A tryptophan on a target helix sits at the heart of this site, with aliphatic side chains to one side and a tyrosine to the other. The target is a histidine kinase from Phascolarctobacterium, possibly a single domain of it, and the binder is a 90-residue helical miniprotein. All structures and binding effects here are computed, not measured.

Target sequence: MRELALHILDIAQNSVAAGARHIWLTVSENEQGYFVFSVRDDGKGMDSEMLQRVCDPFVTSRTTRKVGMGIPFIDMVTQQCGGHLELQSALGKGTELTAYFAADNIDRPPLGDIVSSVQVLLAGAPQLELEFAYNGANGSLVFRTQEVREILGEACDFANPEIYAWLGAYLKEQLAQVQGKEV

Starting binder: SPLTKEERKRREKRRRIKALEKSVEEVEELLELVKKNGGKGKGLLGQQLQFLQIAYNAIEEAEGSDEESEERLEKLAKRIEKLIEEIEKQ

Predicted starting complex, target first:
Amino acid sequence: MRELALHILDIAQNSVAAGARHIWLTVSENEQGYFVFSVRDDGKGMDSEMLQRVCDPFVTSRTTRKVGMGIPFIDMVTQQCGGHLELQSALGKGTELTAYFAADNIDRPPLGDIVSSVQVLLAGAPQLELEFAYNGANGSLVFRTQEVREILGEACDFANPEIYAWLGAYLKEQLAQVQGKEV
Amino acid sequence: SPLTKEERKRREKRRRIKALEKSVEEVEELLELVKKNGGKGKGLLGQQLQFLQIAYNAIEEAEGSDEESEERLEKLAKRIEKLIEEIEKQ
């Protein structure tokens, strides 16, 4: 079973494909008894018909393939883990996906390497601004690519090997300060 | 009158220098906290210092240099070098 970080990457890459210039990624270890992740974007969004199709595991339409990847699986896993999936979208309003897992459910896939997911996302999407927030048992972090770009300017390239490596090490250090056990 | 290309580059470089000065100040404050807390946070401090070095090199290489910018960058280099030395003591 794939870790959640890989599914989050797939979802965020769909946001980029939908024309998003901003993504807000949030992971919370315990939000009122739930482990929660959320991916919100300012892309083109979906109407009600498209929303119905992206949750259908048997839909294979070329026009919904990139948008619908991973959503039916996450919907199934959240329900199996005592939670649920919320999906809000409208044409021209972007999309917000929020996945809830009961915090004490042992069947939840591990979060996995969310740092690598962020690194890969940013390296492949040079025009994207990301806000990554992590609310752990031992504290919270917020990382904003806008703050990095403010200083680096035109040199801000997350595909550059030195910047890519720095980002990975930096986020790992920040997460180590805030993460609880067995995420 | 509209700004020349050269004036825009100078303003951009000065803006980035100001942002770097703020970041250096924040790392200097973090160093003092690490000293007070017996070295807790040294790993994060090291990664933020690495970013300061990447940022300094990027800004120094950018177009738009003038005498003020060169003086401020020289002072920043000395502050960053001092941070490197202080962190090695931790």
């Amino acid at each position: 079973m794939r870790e959640l970080a890989l599914h989050i990457l797939d979802i965020a890459q769909n946001s980029v494909a939908a024309g998003a210039r901003h993504i807000w990624l949030t992971v919370s270890e315990n939000e009122q008894g739930y482990f929660v992740f959320s991916v919100r974007d300012d892309g083109k969004g979906m109407d009600s018909e498209m929303l119905q199709r992206v949750c259908d595991p048997f839909v294979t339409s070329r026009t919904t393939r990139k948008v619908g990847m991973g959503i039916p699986f996450i919907d199934m896993v959240t329900q199996q883990c005592g939670g649920h999936l919320e999906l809000q979208s409208a044409l021209g309003k972007g999309t917000e996906l929020t996945a809830y897992f009961a915090a004490d459910n042992i069947d939840r896939p591990p979060l996995g390497d969310i740092v690598s997911s962020v690194q890969v996302l940013l390296a492949g999407a040079p025009q994207l601004e990301l806000e990554f927030a992590y609310n752990g048992a031992n504290g919270s972090l917020v990382f904003r690519t806008q703050e990095v770009r403010e200083i680096l300017g035109e040199a801000c390239d997350f595909a550059n090997p030195e910047i890519y490596a720095w980002l990975g090490a930096y986020l790992k250090e920040q997460l180590a300060q805030v993460q609880g056990k067995e995420v | 009158s509209p700004l020349t290309k050269e004036e825009r580059k100078r303003r951009e470089k000065r803006r980035r220098i100001k942002a770097l000065e703020k970041s250096v100040e924040e790392v200097e404050e973090l160093l003092e906290l690490v000293k007070k807390n017996g070295g807790k946070g040294k790993g994060l401090l090291g990664q933020q210092l690495q970013f300061l070095q990447i940022a300094y090199n990027a800004i120094e290489e950018a177009e738009g240099s003038d005498e003020e910018s060169e003086e401020r960058l020289e002072k920043l280099a000395k502050r960053i070098e001092k941070l490197i030395e202080e962190i090695e003591k931790q």

The binder's second helix lies against target Trp166 and Tyr170, while its first helix meets target Ile151 and Leu152. Every substitution is in the binder, and each variant is compared with the baseline, the best design so far.

## Variant 1

Binder Gly43 grazes target Glu173, and Phe51 nestles among target Val148, Ile151, Leu152 and Trp166. Do Gly43 to Pro and Phe51 to Ser sacrifice binding strength?

Yes, predicted strength falls sharply, and no reliable pose emerges. Serine plausibly leaves the hydrophobic pocket empty, though this pair cannot isolate the cause.

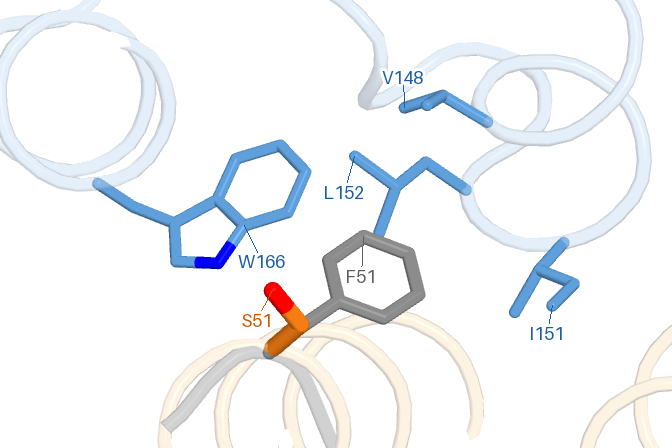
Phe51 to Ser, overlaid on the earlier pose, with the old side chain gray, the new one orange, and target Val148, Ile151, Leu152 and Trp166 blue. These views use one predicted model apiece and draw its polar contacts as dashes; some don't hold up in repeat predictions, and the text doesn't count them.

## Variant 2

Binder Ser23 skims target Ile151, while Gln47 rests on target Ala169 and Tyr170 and makes a backbone hydrogen bond to Trp166. Ser23 to Ala with Gln47 to Asn: gain, loss, or wash?

A predicted loss. Both new residues keep the old contacts, so these do not explain it.

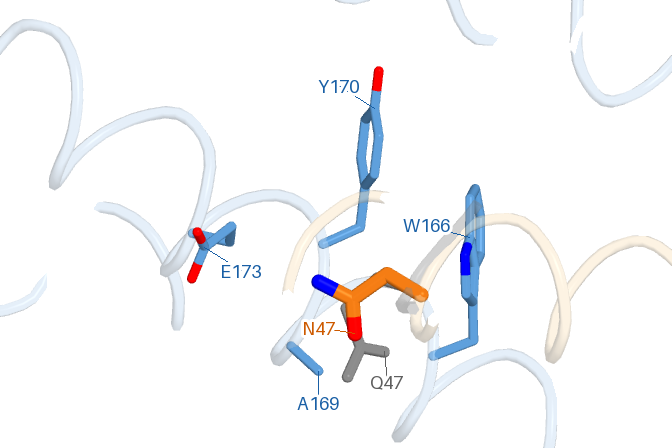
Gln47 to Asn beside target Trp166, Ala169, Tyr170 and Glu173.

## Variant 3

Binder Gln47 and Phe51 both meet target Trp166. If we swap Gln47 to Arg and Phe51 to Pro, does the binder hold on any differently?

Yes, it loses much of its predicted hold and has no dependable placement. Losing the ring from the pocket may be responsible, but the arginine could contribute.

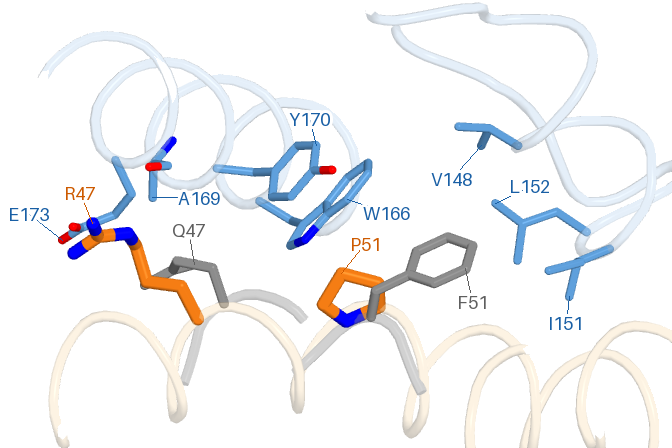
Phe51 to Pro and Gln47 to Arg, overlaid on the earlier pose, near target Ile151, Leu152, Trp166 and Tyr170.

## Variant 4

Binder Ile54 lies against target Glu162 and Trp166. Is binding better with Ile54 to His?

No, it is predicted to be far worse. Histidine contacts target Leu152 and Ile163 instead, while binder Gln47 leaves target Tyr170 and binder Gln50 leaves target Trp166. A polar ring seems to fit poorly here, unsettling contacts along the helix.

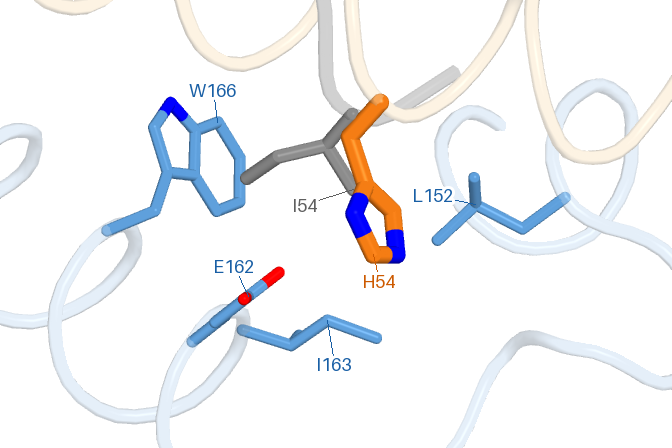
Ile54 to His among target Leu152, Glu162, Ile163 and Trp166.

## Variant 5

Glu71, on the binder's third helix, has no lasting target contact. Could Glu71 to Lys boost affinity?

No, predicted binding stays about level, and the starting design remains the baseline. Lysine also sits clear of the target, which probably explains why reversing the charge matters so little.

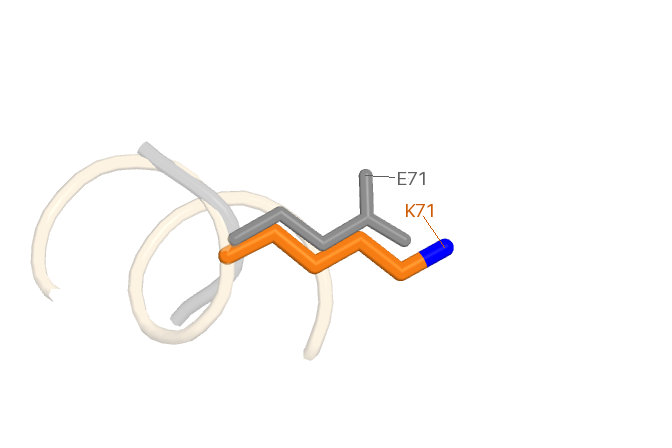
Glu71 to Lys, with no target residue near enough to draw.

## Variant 6

Binder Leu20 makes no consistent contact, and Gln50 leans on target Trp166. Any binding penalty from Leu20 to Phe and Gln50 to Leu?

None; the prediction is a bonus, and both enter the baseline. Phe20 reaches target Ile151, which binder Ala19 gives up, and Leu50 stays on the tryptophan. Each puts a nonpolar side chain against nonpolar surface, so either could supply the gain.

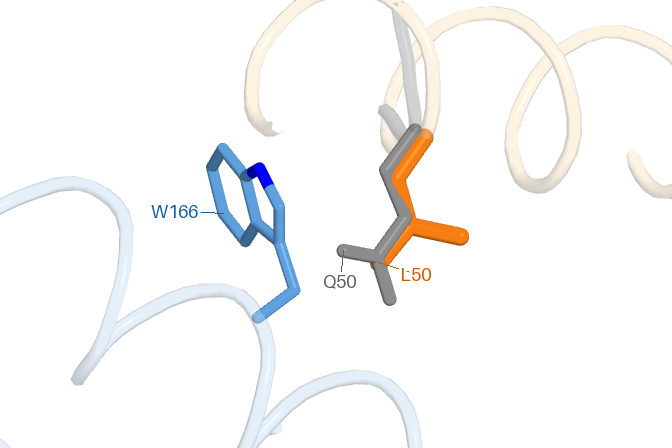
Gln50 to Leu beside target Trp166.

## Variant 7

Binder Ala19 now touches target Glu150, and Gln47 still meets target Trp166, Ala169 and Tyr170. Do Ala19 to Tyr and Gln47 to Phe sacrifice binding strength?

Yes, computed strength drops steeply, leaving the binder's position uncertain. One or both rings may be too bulky for these close quarters.

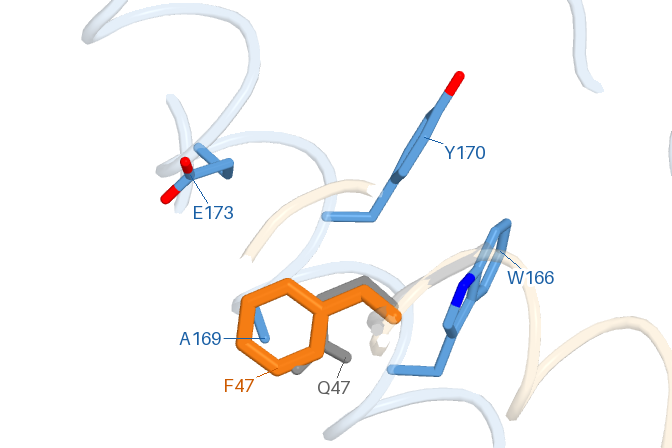
Gln47 to Phe with target Trp166, Ala169, Tyr170 and Glu173.

## Variant 8

Binder Leu44 rests on target Tyr170 and Glu173, and Ile54 on target Glu162. Leu44 to Phe with Ile54 to Val: gain, loss, or wash?

A large predicted loss, with no trustworthy pose to inspect. Added bulk at one end of the contact strip, or reduced bulk at the other, could spoil the fit.

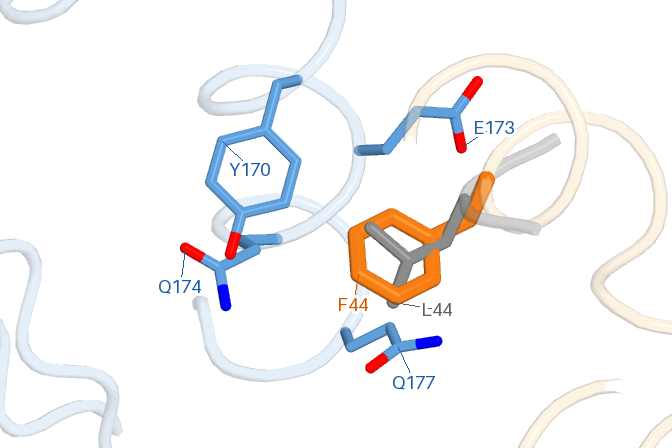
Leu44 to Phe, overlaid on the earlier pose, near target Tyr170, Glu173, Gln174 and Gln177.

## Variant 9

Binder Lys9 has no regular partner, whereas Leu44 has target Tyr170 and Glu173. If we swap Lys9 to Glu and Leu44 to Phe, does the hold change?

Yes, the modelled hold is far weaker. Glu9 stays free, and Phe44 adds target Ala169 to its neighbours. However, binder Gln47 and Gln48 lose target Tyr170, and the backbone hydrogen bond to target Trp166 disappears. The ring may wedge the helices apart, although it is not tested alone.

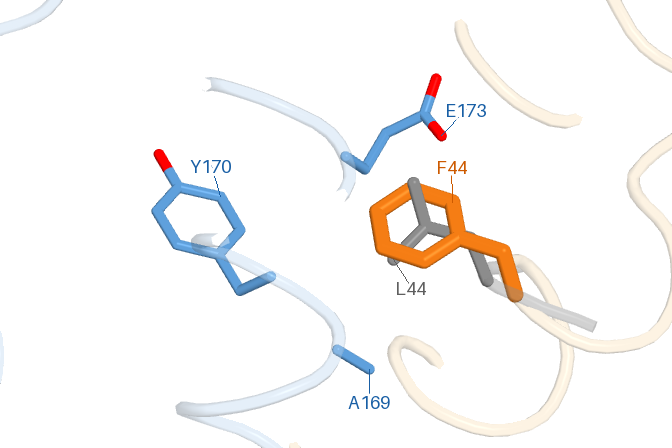
Leu44 to Phe near target Ala169, Tyr170 and Glu173, with the old binder overlaid on the new pose.

## Variant 10

Binder Leu44 and Gln47 both press against target Tyr170. Is binding better with Leu44 to Glu and Gln47 to Ile?

No, it is computed to be much worse, with no convincing arrangement. Glu44 might repel target Glu173, and branched Ile47 might crowd the target helix.

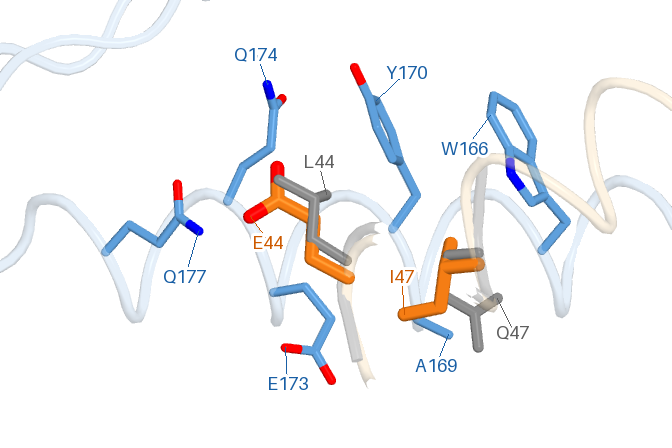
Gln47 to Ile and Leu44 to Glu, overlaid on the earlier pose, near target Trp166, Ala169, Tyr170 and Glu173.

## Variant 11

Binder Ser23 brushes target Ile151, part of the pocket around binder Phe51. Could Ser23 to Glu and Phe51 to Met boost affinity?

No, predicted binding falls greatly, and the pose is unresolved. Flexible methionine may replace a flat ring poorly despite being hydrophobic, and the added charge may also hurt.

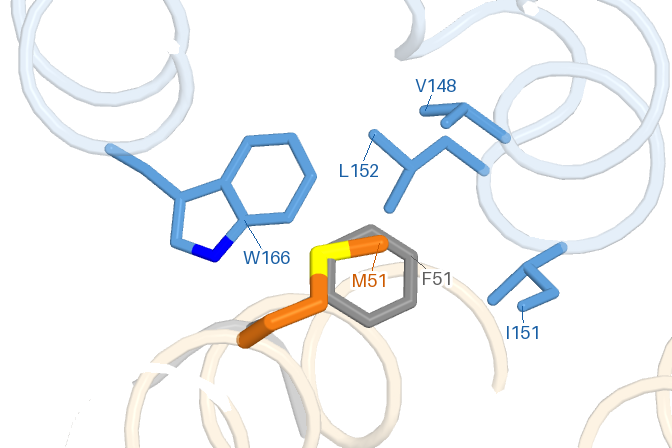
Phe51 to Met among target Val148, Ile151, Leu152 and Trp166.

## Variant 12

Binder Leu33 lies outside the interface, while Gln47 contacts target Trp166, Ala169 and Tyr170. Any penalty from Leu33 to Glu and Gln47 to Pro?

None; predicted binding improves, and both are carried forward. Glu33 stays off the target, and Pro47 keeps the old contacts, including the backbone hydrogen bond, which proline can still accept through its carbonyl. Binder Leu44 gains target Gln177, while Phe51 loses target Val148. A compact, rigid ring may suit this spot, but the credit cannot be divided.

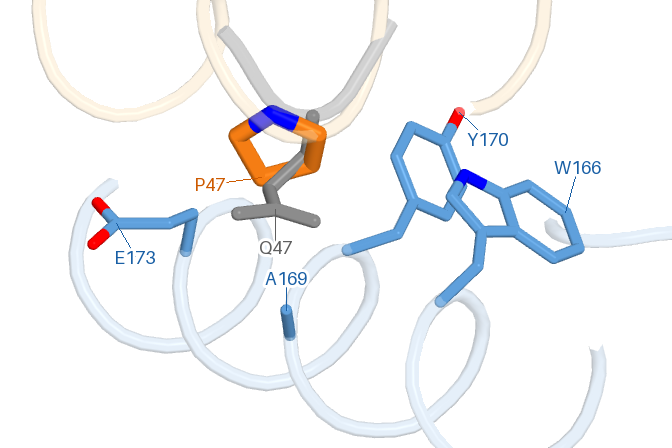
Gln47 to Pro beside target Trp166, Ala169, Tyr170 and Glu173.

## Variant 13

Binder Gln48 lies against target Tyr170. Does Gln48 to Ile sacrifice binding strength?

Yes, much of the predicted strength goes, along with any reliable pose. Isoleucine branches near the backbone and lacks an amide, so glutamine's shape or polarity probably matters here.

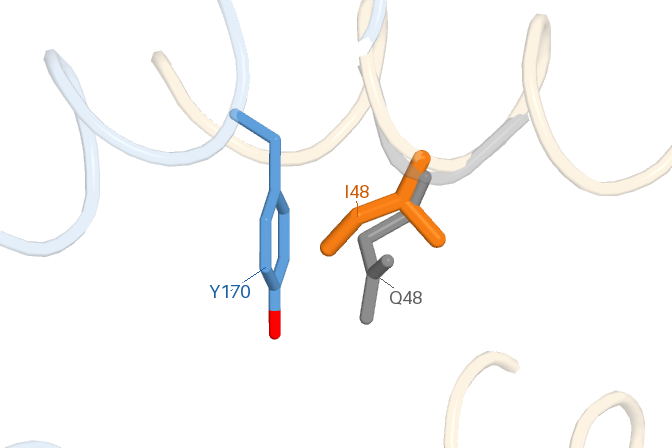
Gln48 to Ile, overlaid on the earlier pose, beside target Tyr170.

## Variant 14

Binder Lys42 has no persistent contact, and Gln48 has target Tyr170. Lys42 to Leu with Gln48 to Ile: gain, loss, or wash?

A heavy computed loss, again without a clear placement. Ile48 alone is enough for such a drop, and Leu42 does not rescue it.

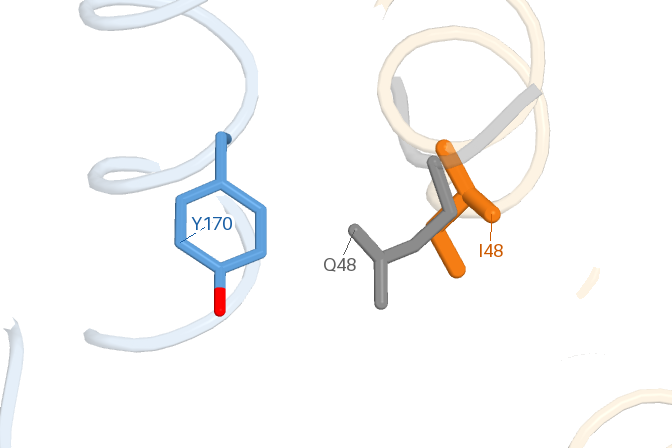
Gln48 to Ile in this variant, overlaid on the earlier pose, with target Tyr170.

## Variant 15

Binder Ser23 and Gly43 only just reach target Ile151 and Glu173, respectively. If we swap Ser23 to Val and Gly43 to Pro, does the binder hold on differently?

Not really; the predicted hold is similar, and neither is kept. Both sit more fully against their partners, apparently to little effect. This tolerance of Pro43 points to Ser51 as the likelier problem in variant 1.

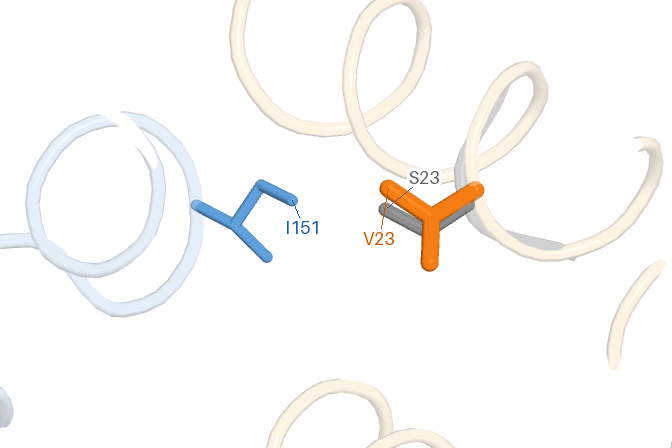
Ser23 to Val beside target Ile151.

## Variant 16

Leu52, on the binder's second helix, makes no sustained target contact. Is binding better with Leu52 to Phe?

Yes, it is predicted to be better, and Phe52 joins the baseline. The ring itself stays off the target, but binder Ile54 gains target Leu152 and Ile163. The effect seems indirect, perhaps through internal packing that adjusts how the helix sits.

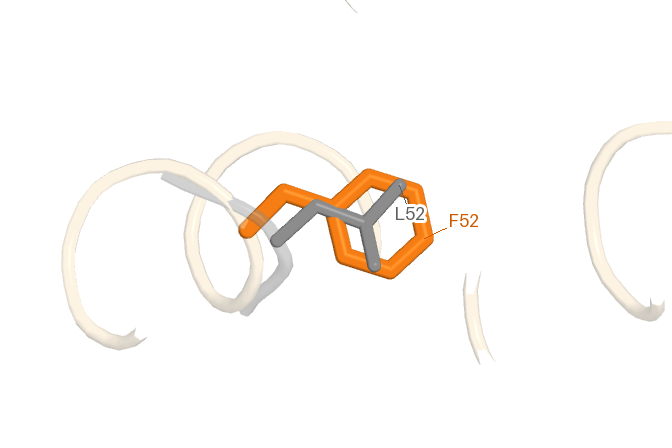
Leu52 to Phe, with no target residue near enough to draw.

## Variant 17

Binder Ser23 still grazes target Ile151. Could Ser23 to His boost affinity?

No, binding is expected to stay about level, and the baseline stands. His23 settles on target Ile151, and binder Pro47 gains target Glu173. Meanwhile binder Leu44 and Gln48 lose target Tyr170, and the backbone hydrogen bond to target Trp166 goes. The gains and losses may cancel.

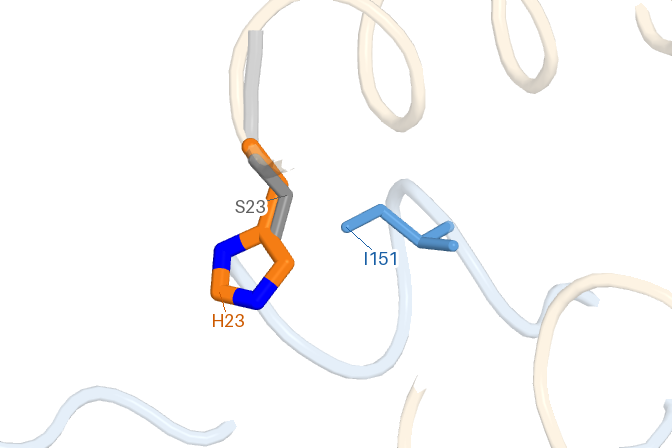
Ser23 to His beside target Ile151.

## Variant 18

Binder Ser23 has only its glancing contact with target Ile151. Any penalty from Ser23 to Ala?

None is predicted, and no bonus either, so serine stays. Alanine touches just as lightly, suggesting that the hydroxyl is dispensable and that Asn47 is the likelier cause of the loss in variant 2.

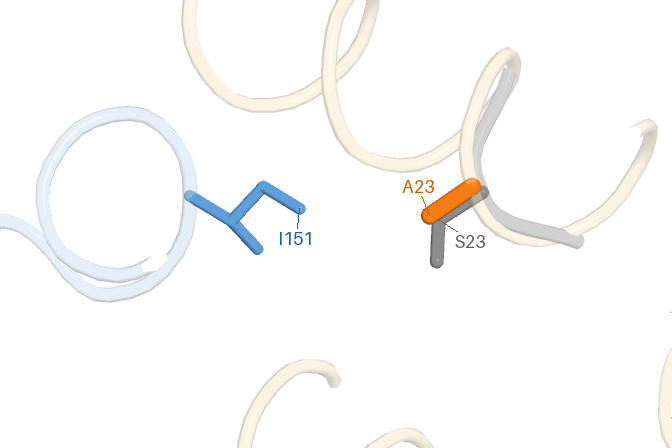
Ser23 to Ala beside target Ile151.

## What this target wants

The best design is variant 16, predicted to bind far better than the start, with a confidently modelled interface. It carries Leu20 to Phe, Leu33 to Glu, Gln47 to Pro, Gln50 to Leu and Leu52 to Phe.

Final binder: SPLTKEERKRREKRRRIKAFEKSVEEVEELLEEVKKNGGKGKGLLGPQLLFFQIAYNAIEEAEGSDEESEERLEKLAKRIEKLIEEIEKQ

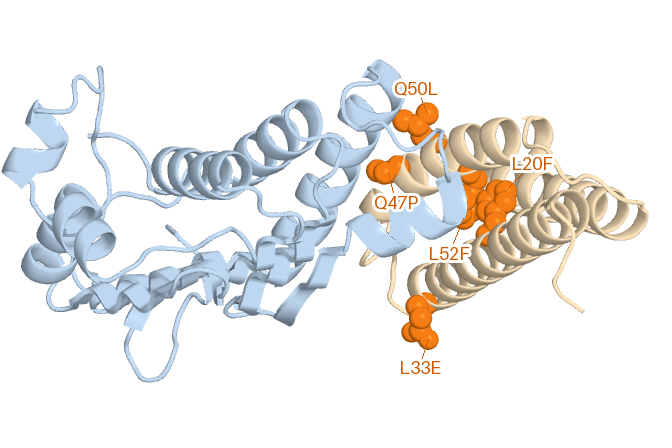
The whole final complex, with the target pale blue, the binder pale orange, and side chains that differ from the start as orange spheres.

The predictions favor a largely hydrophobic helix face shaped around target Trp166. At its centre, binder Phe51 contacts target Ile151, Leu152, Trp166 and, in the final model, Val148. Aliphatic residues flank it: binder Leu50 on the tryptophan, and Ile54 on target Leu152, Glu162 and Ile163. Phenylalanine at binder position 52 appears to support this face indirectly.

Around target Tyr170, the favored binder residues are leucine at 44, compact proline at 47 and glutamine at 48, with the backbone at 47 hydrogen bonding to target Trp166. On the first helix, binder Arg16 hydrogen bonds to the backbone of target Ile151 and Leu152, while binder Ala19 and Phe20 cover that isoleucine. Arg16 is never varied, and Phe20, Pro47 and Leu50 arrive in paired substitutions, so their individual worth is uncertain.

The predictions argue against histidine at binder position 54 and isoleucine at 48. Paired substitutions also warn against replacing Phe51, putting an aromatic or acidic residue at 44, or crowding 19 and 47. Changes at 23 and 71 offer little. Above all, the predictions favor nonpolar contact that preserves the fit along target Trp166 and Tyr170.